The target was the thioredoxin-like fold domain-containing protein from Hyphomicrobiales.

Target sequence: MPLLLSLPAFAAELVMYTRNGCPFCLRFEREVAPVYAKTREGKAAPLRRIDLPAGGVRGEGLREPVIATPTFVLVEEGEEVGRITGYLNDDMFWGLLGRLVAVIETPDQVQRSGTQTQ

Starting nanobody, numbered sequentially along the chain: QVQLVESGGGLVQAGDSLRLSCAASGRTPSDYFEGWFRQALGKEREFVAVIIASDGSTYYTDSVKGRFTISRDNAKNTVYLQMNSLKPEDTAVYYCARFYLTGVNLLGGSGNNAYWGQGTQVTVSS

A model of the two together, with the target as the first chain:
């Protein structure tokens, strides 16, 4: 029988849209980025950075355009699960991200596509 | 639809306390956040506090930590912001908001994932 490697959810990524000189981006890079990959959240959704062009980005599996930095988009299998727009402090970032990552780790959760919950 | 109605604003003196209420009609899944933003005259809307509905965790912007407390009464479907040791810099229109887990905007922007109240004025005189 083949041994099934239980990959952590590397089909997921946390995409950070960022810019050089963005003050809250720099705060994230100082406060969170150095430890991110070692955390449960970071292993479930490795960080990838994208420089945000002046007009923003739309399409490509995004639910809405990205027009501000930093914006953190959790992507699973090329599709947006959710996002956090802005960064204020590390405590809040970890709390918000942890809840968002839990969505993709729950076996009965499907990838969310919109606002259909009542 | 969810409708959010704030109350409890007013004019107070520096050092006073005030409690804001945000009553919601309708129910949302346990995967949402409820929070408060504020906007002072001539400034951009800024985040104040959030409570996560599913486990009661709370988070605050730095300038209000230790002074403000967010809480929720599930039976009344109401979120409160207890504001102690008020300062003139706290003067603003306070908005309550709900965000789905999947679309939190800490910059206070509108989106398909957010519901906003109409706002309540808090004025703190020196």
């Amino acid at each position: 029988m083949p041994l099934l490697l239980s990959l952590p959810a590397f089909a997921a990524e946390l995409v950070m849209y960022t810019r050089n000189g963005c003050p809250f981006c720099l705060r994230f890079e100082r406060e969170v980025a150095p430890v991110y990959a070692k955390t449960r959240e970071g292993k479930a959704a490795p960080l990838r950075r994208i420089d945000l062009p002046a007009g923003g980005v739309r399409g490509e599996g995004l639910r809405e355009p990205v027009i501000a930095t930093p914006t953190f988009v959790l992507v699973e299998e090329g599709e947006e699960v959710g996002r956090i727009t802005g960064y204020l402090n590390d405590d809040m970032f970890w709390g918000l991200l942890g809840r968002l990552v839990a969505v993709i780790e729950t076996p009965d959760q499907v990838q969310r596509s919109g606002t259909q919950t009542q | 639809q969810v409708q959010l109605v704030e109350s409890g604003g007013g004019l107070v003196q520096a050092g006073d306390s005030l409690r804001l209420s945000c009553a919601a009609s309708g129910r949302t899944p346990s995967d949402y956040f409820e929070g408060w933003f504020r906007q002072a005259l001539g400034k951009e809307r800024e985040f104040v506090a959030v409570i996560i509905a599913s486990d009661g965790s709370t988070y605050y912007t730095d300038s209000v930590k230790g002074r403000f407390t967010i809480s929720r009464d599930n039976a009344k479907n109401t979120v409160y912001l207890q504001m102690n040791s008020l300062k003139p810099e706290d003067t603003a229109v306070y908005y309550c908001a709900r965000f789905y887990l999947t679309g939190v905007n800490l910059l206070g922007g509108s989106g398909n994932n957010a519901y906003w109240g109409q706002g309540t004025q808090v004025t703190v005189s020196s």

All structures and binding effects reported here were predicted by computation, and none was measured in the laboratory.

## Step 1: I52R, T102R and L106Y

With I52R in CDR2 and T102R and L106Y in CDR3, the binder was predicted to bind far worse than the starting design. Its Ile52 had rested against target Arg99, while Thr102 touched Val81 and Arg112 and made a backbone hydrogen bond with Arg83. Binder Leu106 had bonded to target Thr85 through the backbone and nestled among Gly86, Leu88, Met92 and Leu96. The variant could not be placed reliably. Charge repulsion near the target's arginines or crowding by the tyrosine could have been responsible.

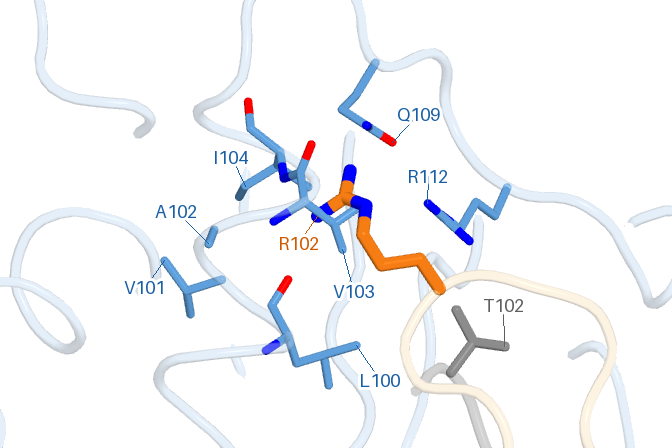
T102R, with the variant laid onto the earlier pose, showing the old side chain in gray, the new one in orange and target residues including Leu100, Val103 and Arg112 in blue. Dashes in these pictures mark polar contacts in a single prediction; only those that persist from model to model count as bonds in the text.

## Step 2: E34D

E34D, in CDR1, made binding less likely, by the model. The edit kept the negative charge and shortened the side chain. Neither residue touched the target consistently, so the contacts did not explain the loss.

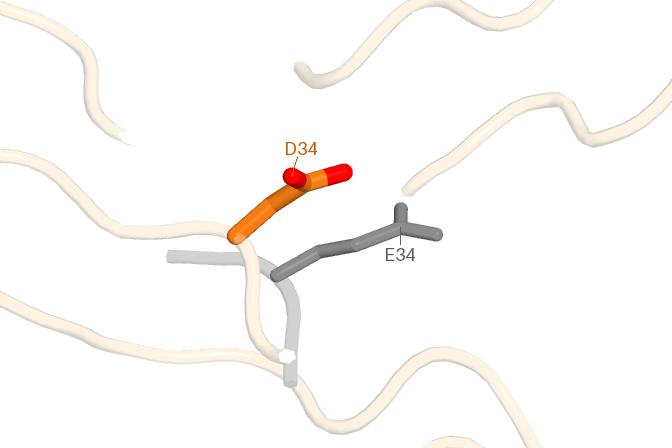
E34D, with no target residue close enough to be drawn.

## Step 3: D31N and I52V

The pair D31N and I52V was predicted to bind better, and this variant became the best design so far. Position 31, in CDR1, had no lasting target contact before or after, and Val52 lay against target Arg99 as isoleucine had. Nearby, binder Ser57 and Tyr59 gained hydrogen bonds to Arg99 while Ser54 lost one, and framework Lys65 formed a salt bridge with target Asp91. The smaller valine may have let CDR2 settle around the arginine, although its effect was not separated from that of D31N.

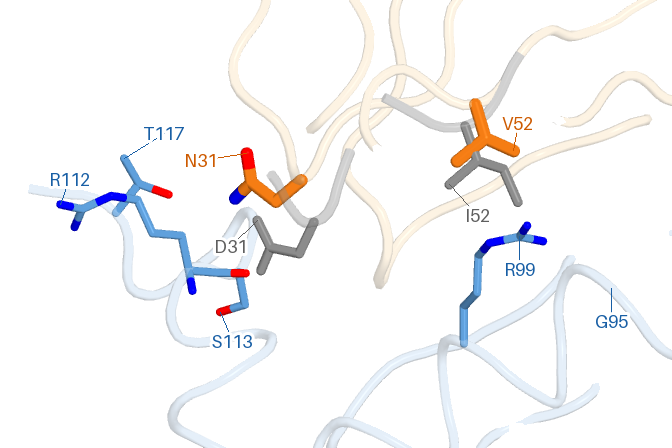
D31N and I52V, with target residues including Gly95, Arg99 and Arg112.

## Step 4: T102L

On its own, T102L left the binder much less likely to bind, by the model. Leu102 kept the backbone bond to target Arg83, but its side chain met Val81 and Val103, whereas threonine had touched Leu100. The pose shifted, and binder Tyr59 and Lys65 lost their bonds to target Arg99 and Asp91. In this sequence, fitting the larger side chain appeared to come at the expense of polar contacts elsewhere.

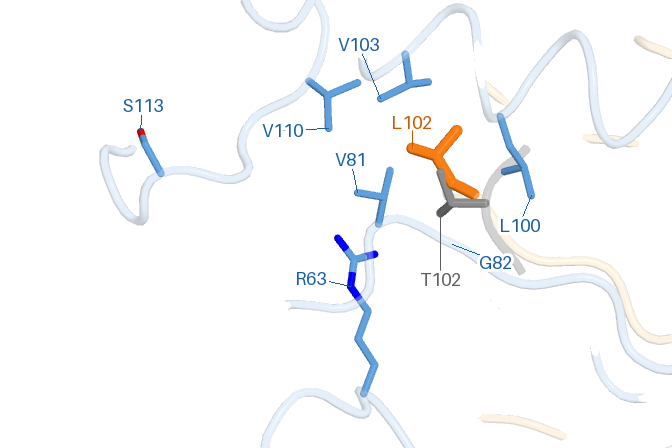
T102L, with target residues including Val81, Leu100 and Val103.

## Step 5: N112Y

The CDR3 edit N112Y left predicted binding about the same and was not kept. Binder Asn112 had no regular partner on the target, whereas the tyrosine reached Glu64 in a loop. An aromatic ring against a charged, probably exposed side chain may have offered little.

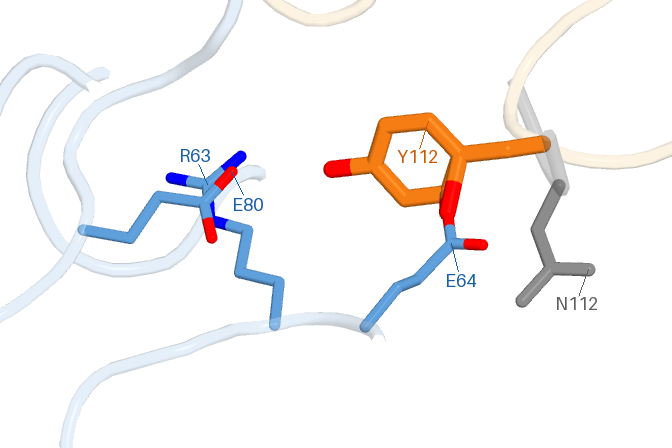
N112Y, with target Arg63, Glu64 and Glu80.

## Step 6: Y59M

After Y59M in CDR2, the design was predicted to bind far worse. Binder Tyr59 had covered Asp91, Met92 and Gly95 on a target helix and hydrogen-bonded to Arg99. With methionine, no dependable binding position emerged. A flat ring can lie close to a helix where glycine leaves room, and the flexible methionine probably replaced neither that fit nor the hydrogen bond.

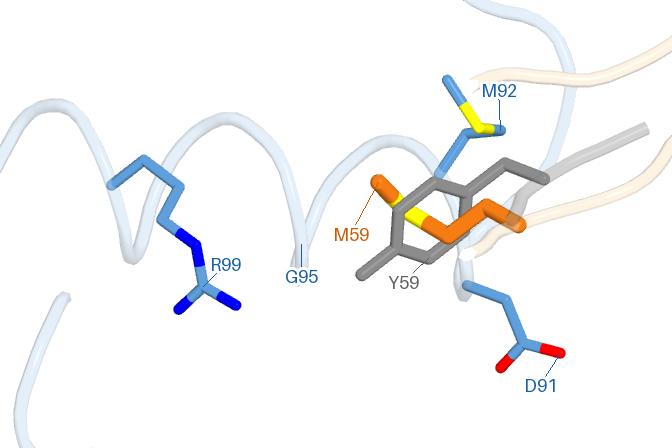
Y59M, with target Asp91, Met92, Gly95 and Arg99.

## Step 7: F33L, D55T and S110P

Together, F33L, D55T and S110P were predicted to worsen binding. In CDR1, Phe33 had contacted target Leu96 and Arg99, but leucine only grazed Leu96. In CDR2, Thr55 kept a marginal contact in place of the Asp55 salt bridge to Arg99, and binder Ser57 and Tyr59 also lost their hydrogen bonds to that arginine. Position 110, in CDR3, stayed clear of the target. The loss of partners around Arg99 was the likeliest cause, though no single edit could be blamed.

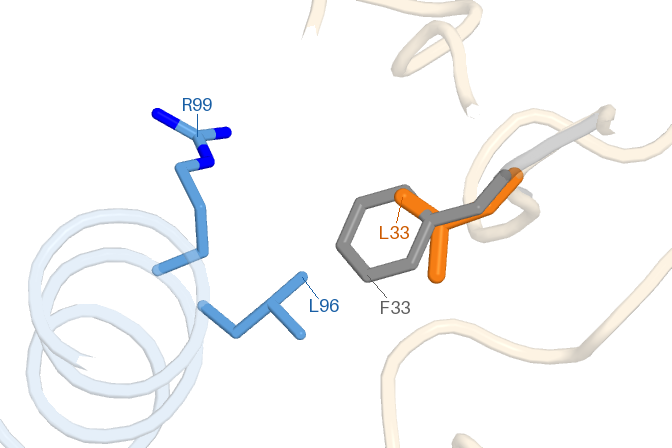
F33L, with target Leu96 and Arg99.

## Step 8: Y100R, L106T and N112S

The variant carrying Y100R, L106T and N112S, all in CDR3, was much less likely to bind, by the model. Binder Tyr100 had touched Ser113 in the target's C-terminal tail, Asn112 had no persistent contact, and Leu106 had occupied the hydrophobic patch of Leu88, Met92 and Leu96. The modelled placement became uncertain. A short, polar threonine would fill that patch poorly, although the other edits may have contributed.

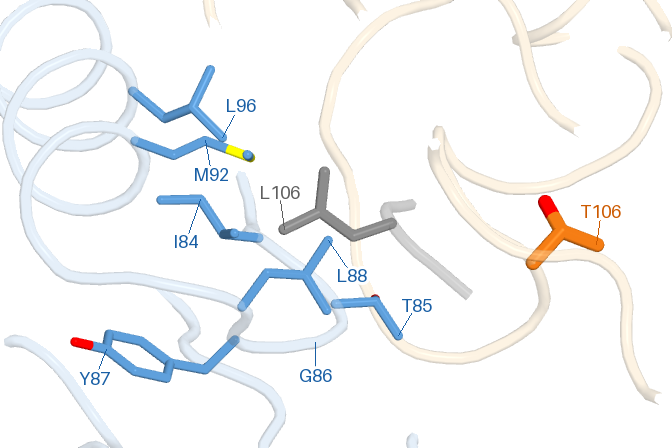
L106T, with the variant laid onto the earlier pose, near target residues including Thr85, Leu88, Met92 and Leu96.

## Step 9: V52I, Y100R and T102R

Combining V52I, Y100R and T102R made no clear difference to predicted binding, and the best design so far stood. Binder Ile52 still touched target Arg99, while Arg100 gave up the contact with Ser113. Arg102 retained the backbone bond to target Arg83 and lay against Val81 instead of Leu100. Since both arginines were tolerated here, suspicion moved toward the other edits in steps 1 and 8, each of which included a change at Leu106.

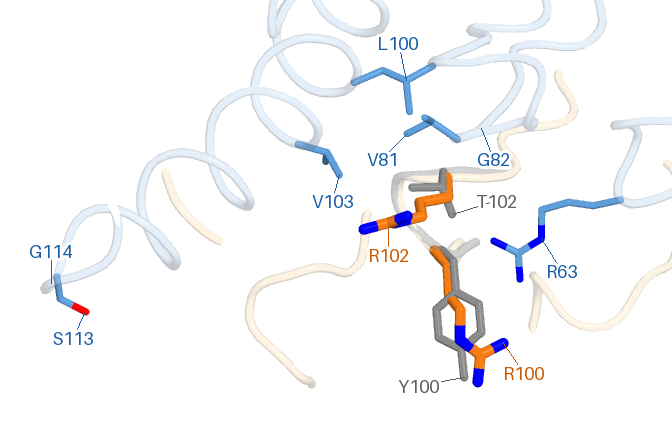
T102R and Y100R, with target residues including Val81, Leu100 and Ser113.

## Step 10: N31D, Y100W and S110R

With N31D, Y100W and S110R, the design was predicted to bind worse. Binder positions 31 and 110 made no sustained target contact in either form, and Trp100 only brushed target Thr117 where tyrosine had met Ser113. The salt bridge from binder Lys65 to target Asp91 disappeared. That loss may have mattered, but the contacts did not show which edit caused it.

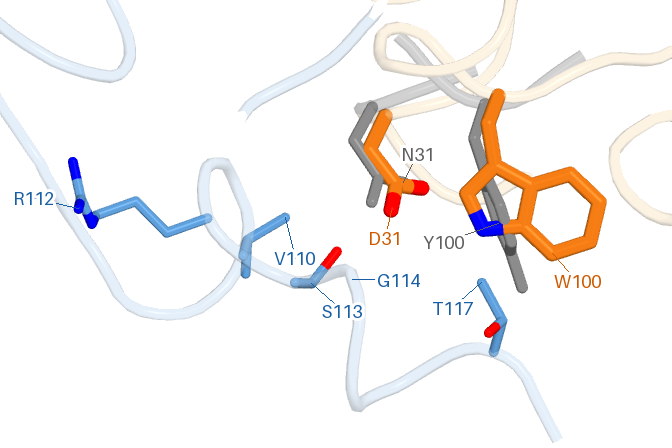
Y100W and N31D, with target residues including Arg112, Ser113 and Thr117.

## Step 11: Y100W

Y100W alone left the binder about as likely to bind, by the model, and was not adopted. Tryptophan lost the contact with target Ser113 and found no stable replacement, suggesting that this contact was worth little. The decline in step 10 therefore probably involved N31D, S110R or the combination.

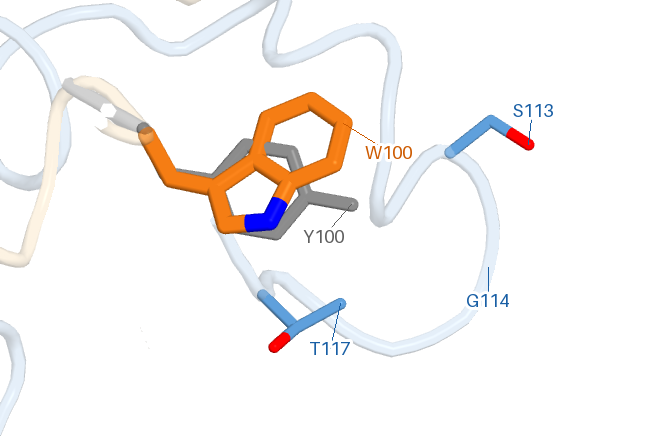
Y100W, with target Ser113, Gly114 and Thr117.

## Step 12: N31S, D55N and L106D

Predicted binding was far worse with N31S, D55N and L106D. The binder took a different pose, in which none of the three new residues held on to the target. Position 31 had no contact to lose, but neutral Asn55 could not form the salt bridge to target Arg99, and Asp106 lost both the Thr85 backbone bond and the hydrophobic contacts. Burying a carboxylate among leucines and a methionine is costly, which may have helped displace the binder.

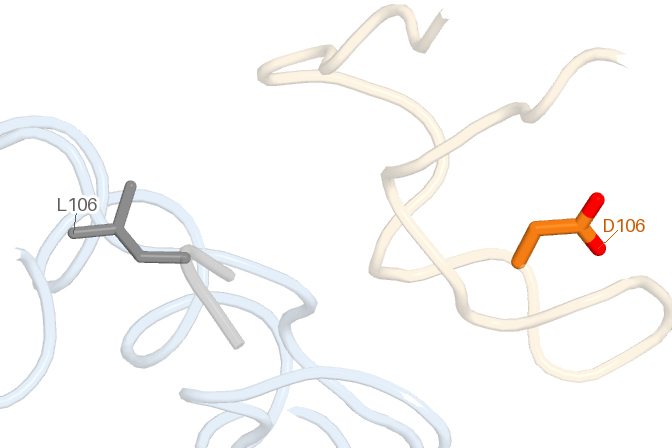
L106D, with the old binder laid onto the new pose and no target residue close enough to be drawn.

## Step 13: L106M

The single edit L106M made binding much less likely, by the model. Leucine's bond to target Thr85 and its fit against Gly86, Leu88, Met92 and Leu96 gave way to a complex that could not be modelled with confidence. Because methionine is also hydrophobic and similar in size, the site seemed to require leucine's branched shape as well as its nonpolar character.

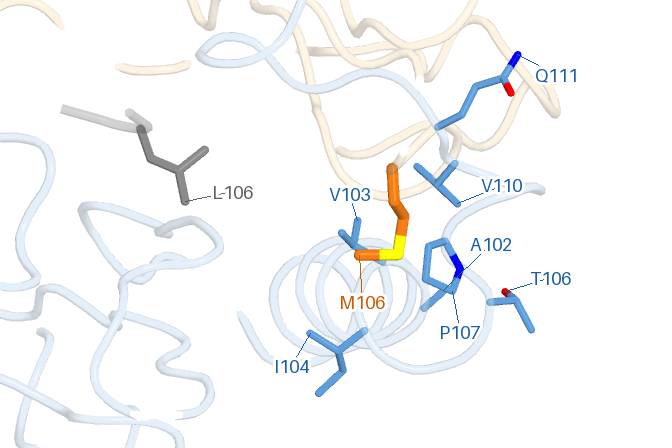
L106M, with the variant laid onto the earlier pose, near target residues including Val103, Ile104 and Pro107.

## Step 14: T102L, G103N and L107N

The CDR3 edits T102L, G103N and L107N yielded a design predicted to bind better, and all three were carried forward. Leu102 kept the backbone bond to target Arg83 and the contact with Leu100, adding Val103 and Arg112. Binder Gly103 had only skimmed Arg83, whereas Asn103 hydrogen-bonded to target Glu64. Asn107 made light contact with target Ala68, Thr85 and Gly86, the latter two of which leucine had touched more firmly.

T102L alone had been strongly unfavorable in step 4, so its effect depended on the accompanying edits. The new bond to Glu64 may have steadied the loop, but neither asparagine was tested separately.

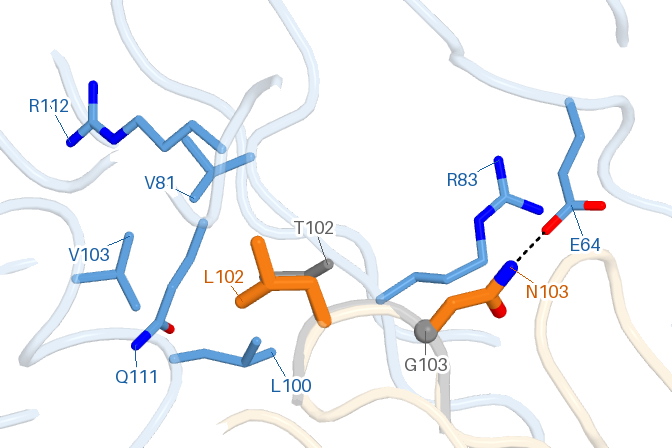
T102L and G103N, with target residues including Glu64, Arg83, Leu100 and Val103.

## Step 15: S30R and S110P

S30R and S110P produced no appreciable change in predicted binding, and neither was retained. Both positions, in CDR1 and CDR3 respectively, lacked consistent target contacts before and after. The tolerance of proline here supported the view that F33L, D55T or both had caused the loss in step 7.

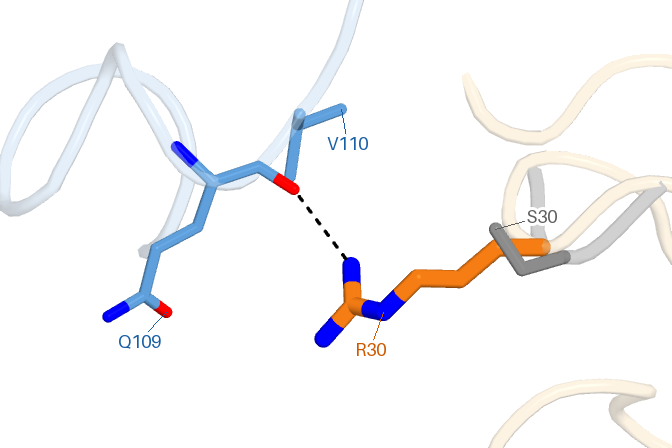
S30R, with target Gln109 and Val110.

## Step 16: Y100S

With Y100S, the binder was more likely to bind, by the model, and became the best design so far. Tyr100 had by then been hydrogen-bonded to the backbone of target Gln111, while serine made no lasting contact. Binder Leu101 took over the contact with target Leu100 from Leu102. Removing a bulky side chain may have let CDR3 settle differently, which would fit the lack of gain with the large tryptophan and arginine in earlier designs.

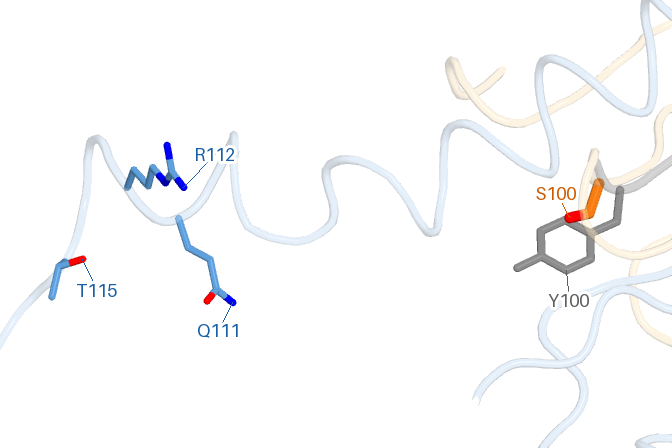
Y100S, with target Gln111, Arg112 and Thr115.

## Step 17: V104T and L106R

The variant with V104T and L106R was predicted to bind far worse and was discarded. Binder Val104 had made backbone bonds with Arg83 and Thr85 on a target strand and touched Leu96, while Leu106 continued the pairing at Thr85 and filled the hydrophobic patch. No convincing binding position remained. The edits brought a hydroxyl and a positive charge to a nonpolar surface, and either could have disrupted the fit.

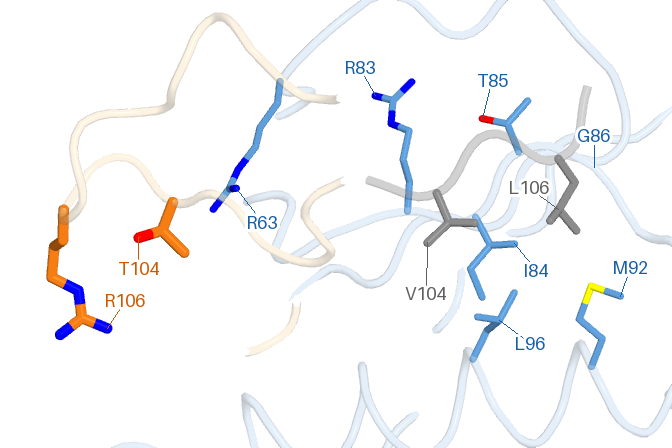
L106R and V104T, with the variant laid onto the earlier pose, near target residues including Arg83, Thr85, Met92 and Leu96.

## The final design and what the predictions favor

The best design overall came from step 16 and carried D31N, I52V, Y100S, T102L, G103N and L107N. It was predicted to bind far better than the starting design, with a confidently modelled interface.

Final sequence: QVQLVESGGGLVQAGDSLRLSCAASGRTPSNYFEGWFRQALGKEREFVAVIVASDGSTYYTDSVKGRFTISRDNAKNTVYLQMNSLKPEDTAVYYCARFSLLNVNLNGGSGNNAYWGQGTQVTVSS

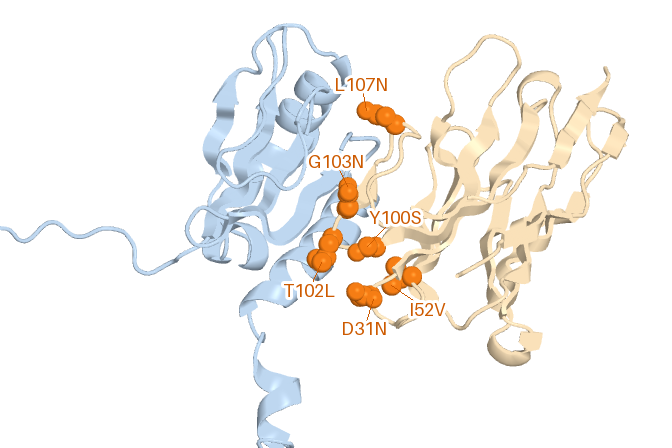
The whole final complex, with the target in pale blue, the binder in pale orange and side chains that differ from the start as orange spheres.

The predictions favored a CDR3 that paired with the target's strand at Arg83 and Thr85 through the backbone of binder residues 102, 104 and 106. Binder Val104, Leu106, Phe33 and Phe47 covered the adjoining hydrophobic surface of Leu88, Met92 and Leu96, and Leu101 met target Leu100. Leucine at 106 was the clearest preference: every variant that replaced it was predicted to bind far worse, although only methionine was tested alone.

On the helix, the model favored surrounding target Arg99 with an acidic residue at binder position 55, hydrogen-bonding side chains at 57 and 59, an aromatic ring at 33 and a small hydrophobic residue at 52. Tyr59 also supplied a ring over target Met92 and Gly95. Framework residues added polar contacts, with Lys65 bound to target Asp91, Asp62 to Arg27 and Asn89, and the Tyr60 backbone to Asn89.

Within CDR3, the predictions preferred serine to tyrosine at 100, and favored Leu102 only alongside Asn107 and Asn103, which reached target Glu64. They argued against replacing Leu106 or Tyr59, stripping partners from target Arg99, or shortening binder Glu34. Larger side chains at peripheral binder positions such as 30, 100 and 112 brought no predicted gain.